Our target is a cysteine methyltransferase from Actinomycetes, or possibly one domain of it. The site consists of an aspartate-rich helix near the N-terminus, the proline-containing loop after it, and a neighbouring stretch of helix and loop.

Here is the target: MPDLDDFAARVLDVVDQVPPGQVVTYGDIAEYLGDGGPRRVGAVMSRHGNAVPWWRVLRADGSPPPGLEREALEQYRAEGTPLRASGQRVDLARARWAG

And here is our starting design, a 94-residue minibinder: SLRELGAEIAGKLETPEGAEEFFKLARELSFALGNPKEARAFMKEMKRKFPELGRMVEEIMSKLNRKEQAEFLYELRKFLIRYYLALVKEEENQ

Predicted complex (target, then binder):
Amino acid sequence: MPDLDDFAARVLDVVDQVPPGQVVTYGDIAEYLGDGGPRRVGAVMSRHGNAVPWWRVLRADGSPPPGLEREALEQYRAEGTPLRASGQRVDLARARWAG
Amino acid sequence: SLRELGAEIAGKLETPEGAEEFFKLARELSFALGNPKEARAFMKEMKRKFPELGRMVEEIMSKLNRKEQAEFLYELRKFLIRYYLALVKEEENQ
């Protein structure tokens, strides 16, 4: 089985590369790595996300991480990340990082 | 060289918080390479907060073209992520 430390490092490597103004979903990361799933990626982000641009990782509906919405939205505005009309969710169609 | 820098990192960044701070500056510098004013500002901040490590980064980068600088900072950041995780693991084992 893959080393849990190795999986965590690989998740954080991907998140670290996401440019300002762009985002990925938890599922995007798992698909990119060919390993794990959105839940395991979420566990890595919960435990180690502070070291990387965590606000650039969000759910498929464009919602910021729960409990961190205000802080994430501040980052999106600062980085010019496309938001939906309500200003509460990221517009994934325009903001999604192709890798 | 990145190898020499890695050895100094291990001797000077002994906590996850310190490694994280240095890592964040390396990320900012990496994304700023296309903007000389921003790149100089982040390099100055790195030297201010981490005088020896910052001078080593500056010296290494001064010998590289922009493509090579981007590659160096990319590899440095990958190293720093693994170093950070190792420090976190050591704290958990205490």
């Amino acid at each position: 089985m893959p080393d849990l430390d190795d999986f965590a490092a690989r998740v954080l490597d991907v998140v670290d590369q996401v440019p300002p103004g762009q985002v990925v979903t938890y599922g995007d990361i798992a698909e990119y790595l060919g390993d794990g799933g959105p839940r395991r990626v979420g566990a890595v982000m919960s435990r180690h996300g502070n070291a990387v641009p965590w606000w650039r990782v969000l759910r498929a509906d464009g919602s910021p991480p729960p409990g961190l919405e205000r802080e994430a939205l501040e980052q999106y505005r600062a980085e010019g990340t496309p938001l939906r009309a309500s200003g509460q969710r990221v517009d994934l169609a325009r903001a999604r990082w192709a890798g | 060289s990145l190898r020499e820098l890695g050895a100094e990192i291990a001797g000077k960044l002994e906590t996850p918080e310190g490694a994280e701070e240095f890592f964040k500056l390396a990320r900012e510098l990496s994304f700023a390479l296309g903007n000389p004013k921003e790149a100089r500002a982040f390099m100055k901040e790195m030297k201010r907060k981490f005088p020896e490590l910052g001078r080593m980064v500056e010296e290494i980068m001064s010998k590289l073209n922009r493509k090579e600088q981007a590659e160096f900072l990319y590899e440095l950041r990958k190293f720093l992520i693994r170093y950070y995780l190792a420090l976190v693991k050591e704290e958990e084992n205490q």

The binder meets the site with helices 2 and 5. We compare each mutant with the template, meaning the best design so far. All the structures, and all judgments of whether binding rises, falls or holds, are computed rather than measured.

## Mutant 1: R27K

R27K is predicted to make a far poorer binder than the template. On helix 2, the arginine forms a salt bridge with target D16, hydrogen bonds to the backbone of A51, and rests against V52 and P53. The mutant cannot be placed reliably. Lysine keeps the charge, so arginine's reach and broad guanidinium group probably matter too.

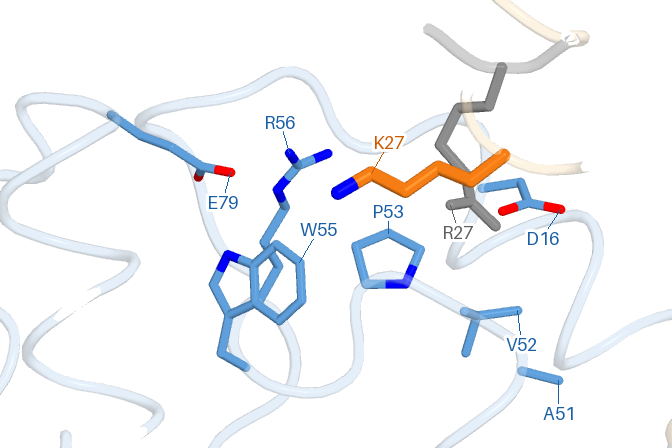
R27K near target D16, A51, V52 and P53, with the old side chain gray, the new one orange and target residues blue. These views use one predicted model apiece and draw its polar contacts as dashes; the text goes by what most predictions agree on, which may be fewer bonds.

## Mutant 2: R82M

For R82M, the computed consequence is a large loss in complex formation. This helix 5 arginine lies against target A9 and pairs with D13. Methionine is long but uncharged, and the docking becomes uncertain, which suggests that this acidic surface needs a positive partner.

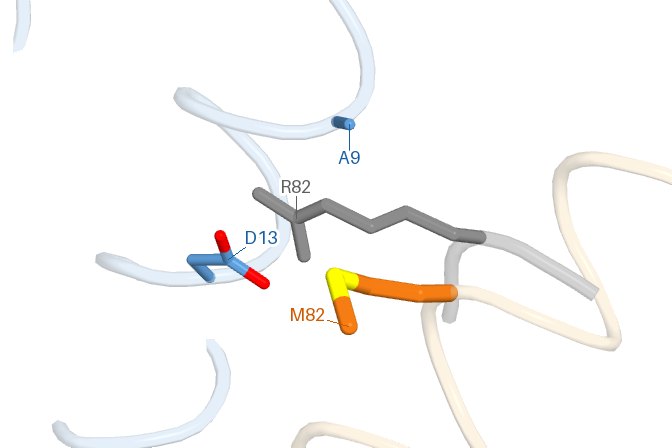
R82M laid onto the template's pose, beside target A9 and D13.

## Mutant 3: I81N

With I81N, predicted target engagement falls sharply. The isoleucine sits against A9, L12, D13 and D16, along the face of the target's acidic helix. Asparagine yields no dependable pose, plausibly because burying its polar amide there is costly.

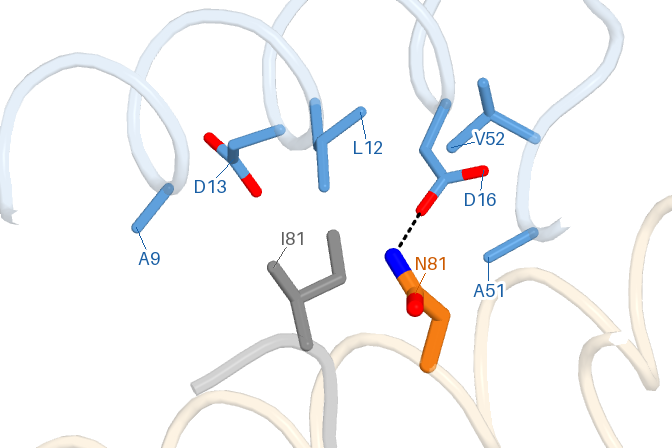
I81N among target A9, L12, D13 and D16.

## Mutant 4: I81T

I81T is, in short, a major predicted setback, and leaves the binding geometry unresolved. Threonine branches like isoleucine but is shorter and carries a hydroxyl, so branching alone seems unable to replace hydrophobic bulk against that helix. The starting design remains our template.

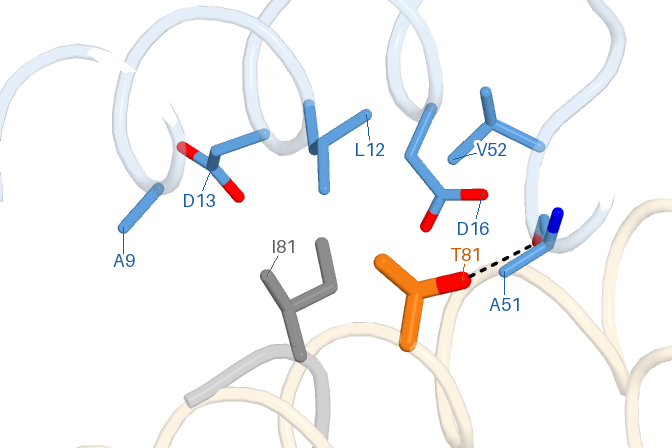
I81T facing target A9, L12, D13 and D16.

## Mutant 5: Y83Q

Modelling suggests that with Y83Q the binder gains affinity. Neither side chain keeps contact with the target, but other contacts shift. Binder R27 moves its hydrogen bond from the backbone of target A51 to that of D16, and approaches the target's like-charged R56. Binder Y84 moves from target A51 to H48. These shifts don't clearly explain the gain. We carry Y83Q forward.

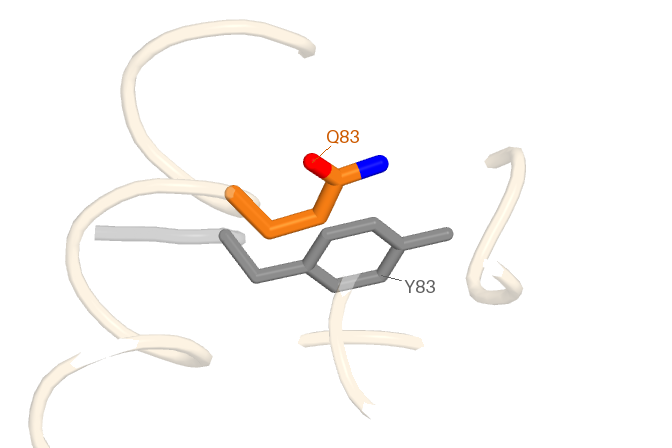
Y83Q, with no target residue near enough to draw.

## Mutant 6: R82D

After R82D, we expect binding to be greatly reduced. The arginine that touches target A9 and pairs with D13 becomes a short, negative residue, and no trustworthy pose emerges. Repulsion from D13 may contribute, although the methionine mutant suggests that losing the arginine is damaging enough.

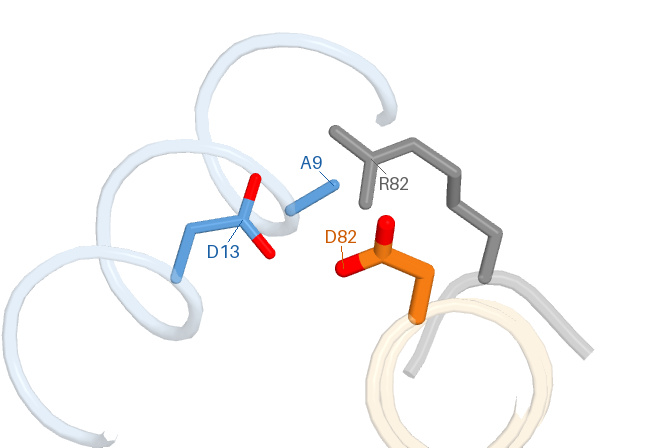
R82D overlaid on the template's pose, near target A9 and D13.

## Mutant 7: Y84T

Y84T likely gives a much poorer binder, according to the calculation. In this template the tyrosine leans on target H48. We have no reliable placement for the mutant, but threonine may simply be too short to cover what the ring covers.

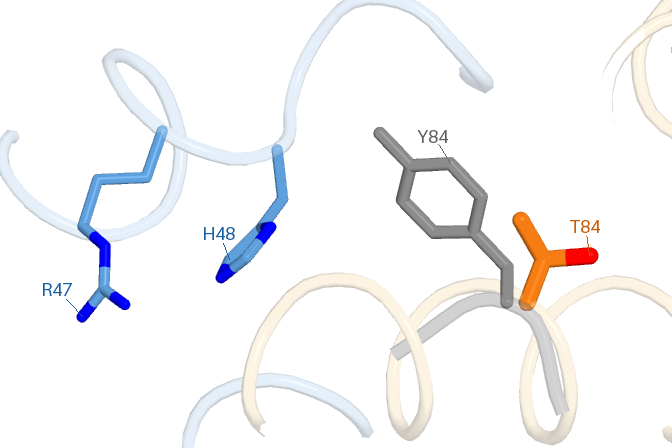
Y84T laid onto the template's pose, by target R47 and H48.

## Mutant 8: E20A

E20A brings a predicted gain in complex formation. Glutamate and alanine both touch target A51. Elsewhere, binder F31 picks up target Q17, and binder Y84 regains A51. Binder R27 loses its hydrogen bond to the target's D16 backbone, but also escapes the nearby charge of R56. A small, neutral side chain may let this region settle better around A51. E20A joins the template.

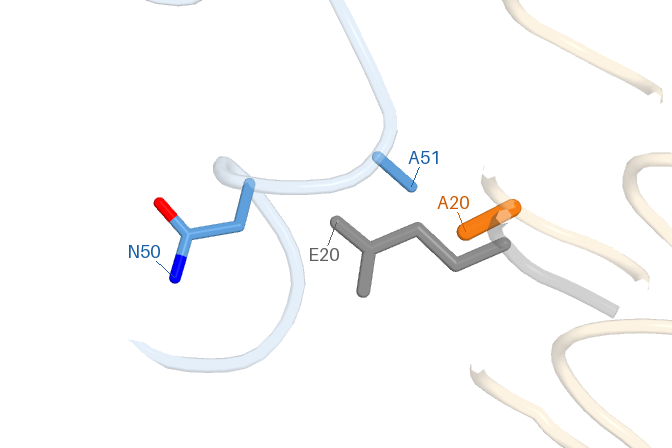
E20A next to target N50 and A51.

## Mutant 9: K78L

With K78L, modelled target engagement is comparable to the template's. Lysine only grazes target D13, while leucine packs against it. The added packing may be offset by losing a positive charge near an acidic surface. We keep the lysine.

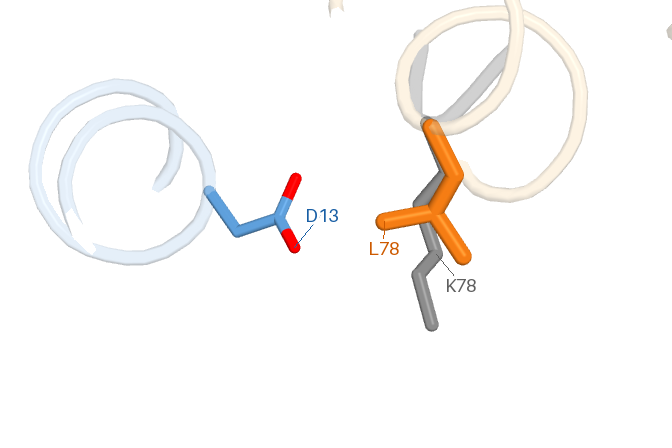
K78L beside target D13.

## Mutant 10: R77Y

The computed verdict on R77Y is a severe setback. The arginine forms a salt bridge with target D16, which a neutral tyrosine cannot do. That loss is a plausible cause, though the mutant's pose is too uncertain to inspect.

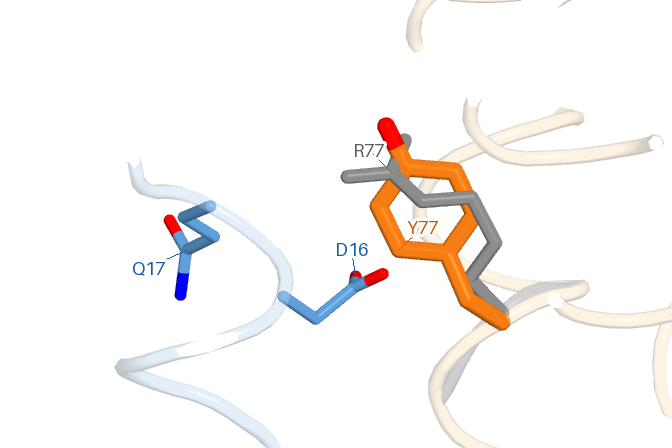
R77Y superimposed on the template's pose, with target D16 and Q17.

## Mutant 11: F23L

Modelling indicates that F23L raises affinity. Phenylalanine touches target D16, A51 and V52, whereas leucine keeps only A51. Meanwhile, binder R77 gains a hydrogen bond to the backbone of target D16, and binder I81 gains packing against that same aspartate. Perhaps the smaller residue on helix 2 lets helix 5 seat more snugly. F23L joins E20A and Y83Q in the template.

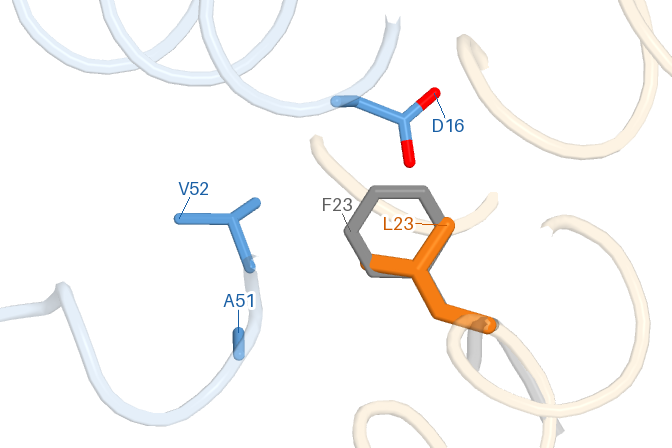
F23L near target D16, A51 and V52.

## Mutant 12: I81M

After I81M, predicted binding is reduced. Methionine keeps target L12 and D16 and reaches V52, but gives up A9 and D13. Binder L23, R77 and L85 also lose packing against target A51, D16 and A8, respectively. Taken with the asparagine and threonine mutants, this suggests that both hydrophobicity and shape count here.

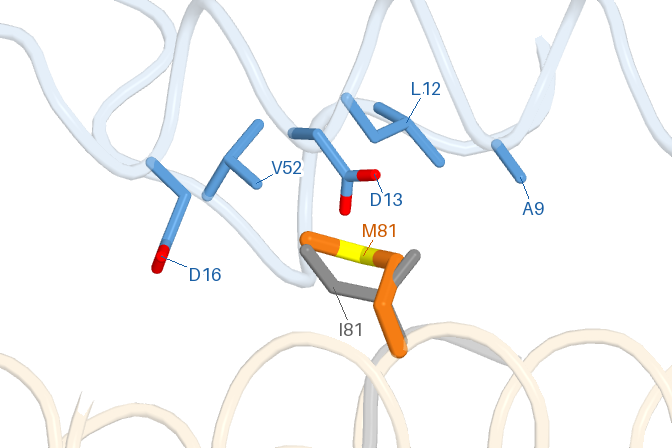
I81M among target A9, L12, D13, D16 and V52.

## Mutant 13: Y84R

Y84R is expected to bind far more poorly than the template. The tyrosine now rests on target A51, and arginine produces no convincing complex. Since a short polar residue and a long charged one both fare badly, the aromatic ring is probably what suits this spot.

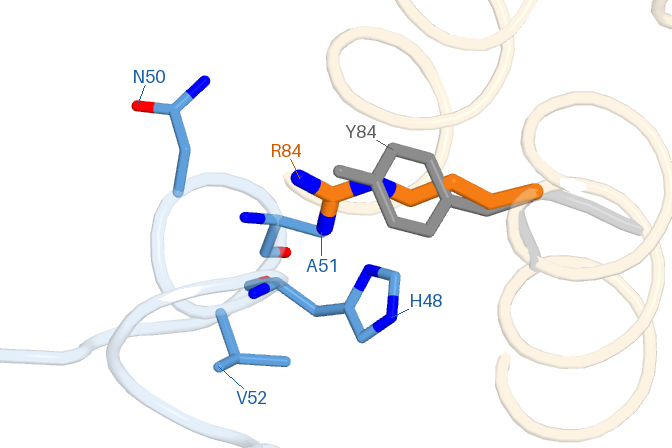
Y84R overlaid on the template's pose, near target H48, N50, A51 and V52.

## Mutant 14: Y74R

Y74R makes essentially no difference to predicted complex formation. Tyrosine just brushes target Q17, while arginine packs against it and forms salt bridges with D13 and D16. However, binder R77 loses its hydrogen bond to the target backbone, and binder R82 switches from target D13 to D6. The new interactions seem to come at the expense of existing ones, and the template keeps Y74.

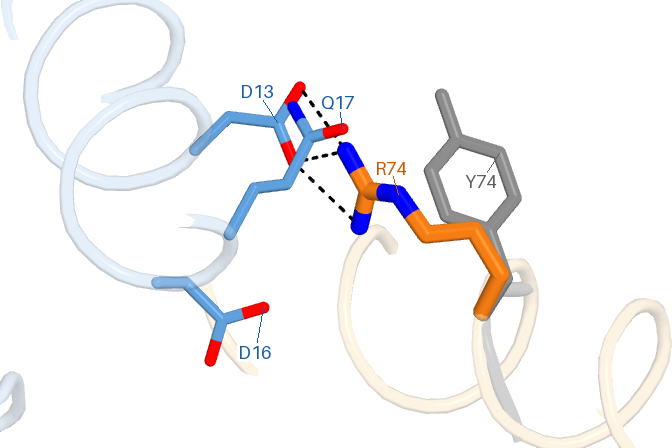
Y74R with target D13, D16 and Q17.

## Mutant 15: Q83R

With Q83R, computed target engagement stays about level. Neither residue has a lasting contact with the target. The earlier gain at this position may therefore owe more to removing tyrosine than to adding glutamine. Q83 stays.

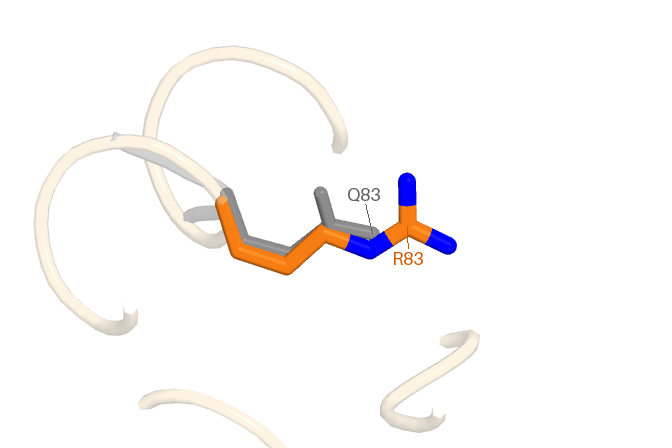
Q83R, with no target residue within drawing range.

## Mutant 16: R77G

R77G amounts to a large predicted setback. In this template, arginine holds target D16 through a salt bridge, a backbone hydrogen bond and packing. Glycine has no side chain to offer, and the binder finds no well-defined placement. Bulky tyrosine fares badly too, which points to arginine's chemistry more than its size.

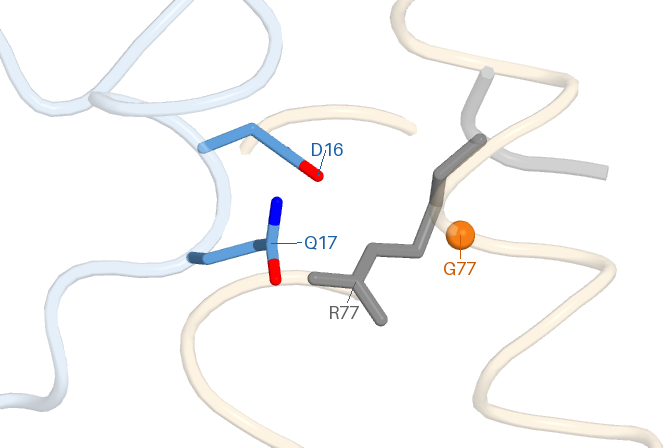
R77G laid onto the template's pose, beside target D16 and Q17.

## What the predictions favor

The best design in this series is E20A/F23L/Y83Q. It ranks far above the start in predicted binding, and its interface is modelled with confidence.

Here is its sequence: SLRELGAEIAGKLETPEGAAEFLKLARELSFALGNPKEARAFMKEMKRKFPELGRMVEEIMSKLNRKEQAEFLYELRKFLIRQYLALVKEEENQ

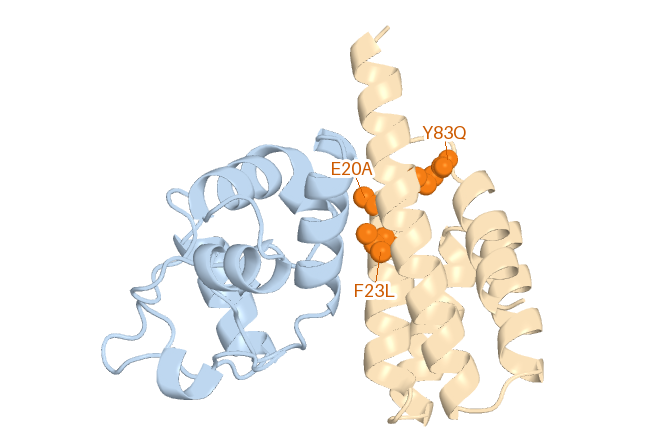
The whole final complex, with the target pale blue, the binder pale orange and the side chains of E20A/F23L/Y83Q as orange spheres.

So what does this target want? The predictions favor arginines facing its acidic helix, with binder R27 and R77 on target D16, and binder R82 on D13. They also favor isoleucine at binder position 81, fitted against that helix, and tyrosine at 84, against target A51. Nearby, they prefer modest nonpolar residues: alanine at binder position 20 and leucine at 23. Off the interface, at 83, glutamine or arginine is preferable to tyrosine.

Around this core, binder F31 covers target Q17, P19 and P20, and binder L85 meets target A8, A9, L12 and H48. Binder K89 and E92 pair with target D5 and R47, respectively. No mutant tests these positions.

Extra contacts from binder positions 74 and 78 bring no predicted benefit. The changes to avoid are replacing the key arginines, even with lysine at 27, putting a polar or differently shaped residue at 81, and giving up the ring at 84.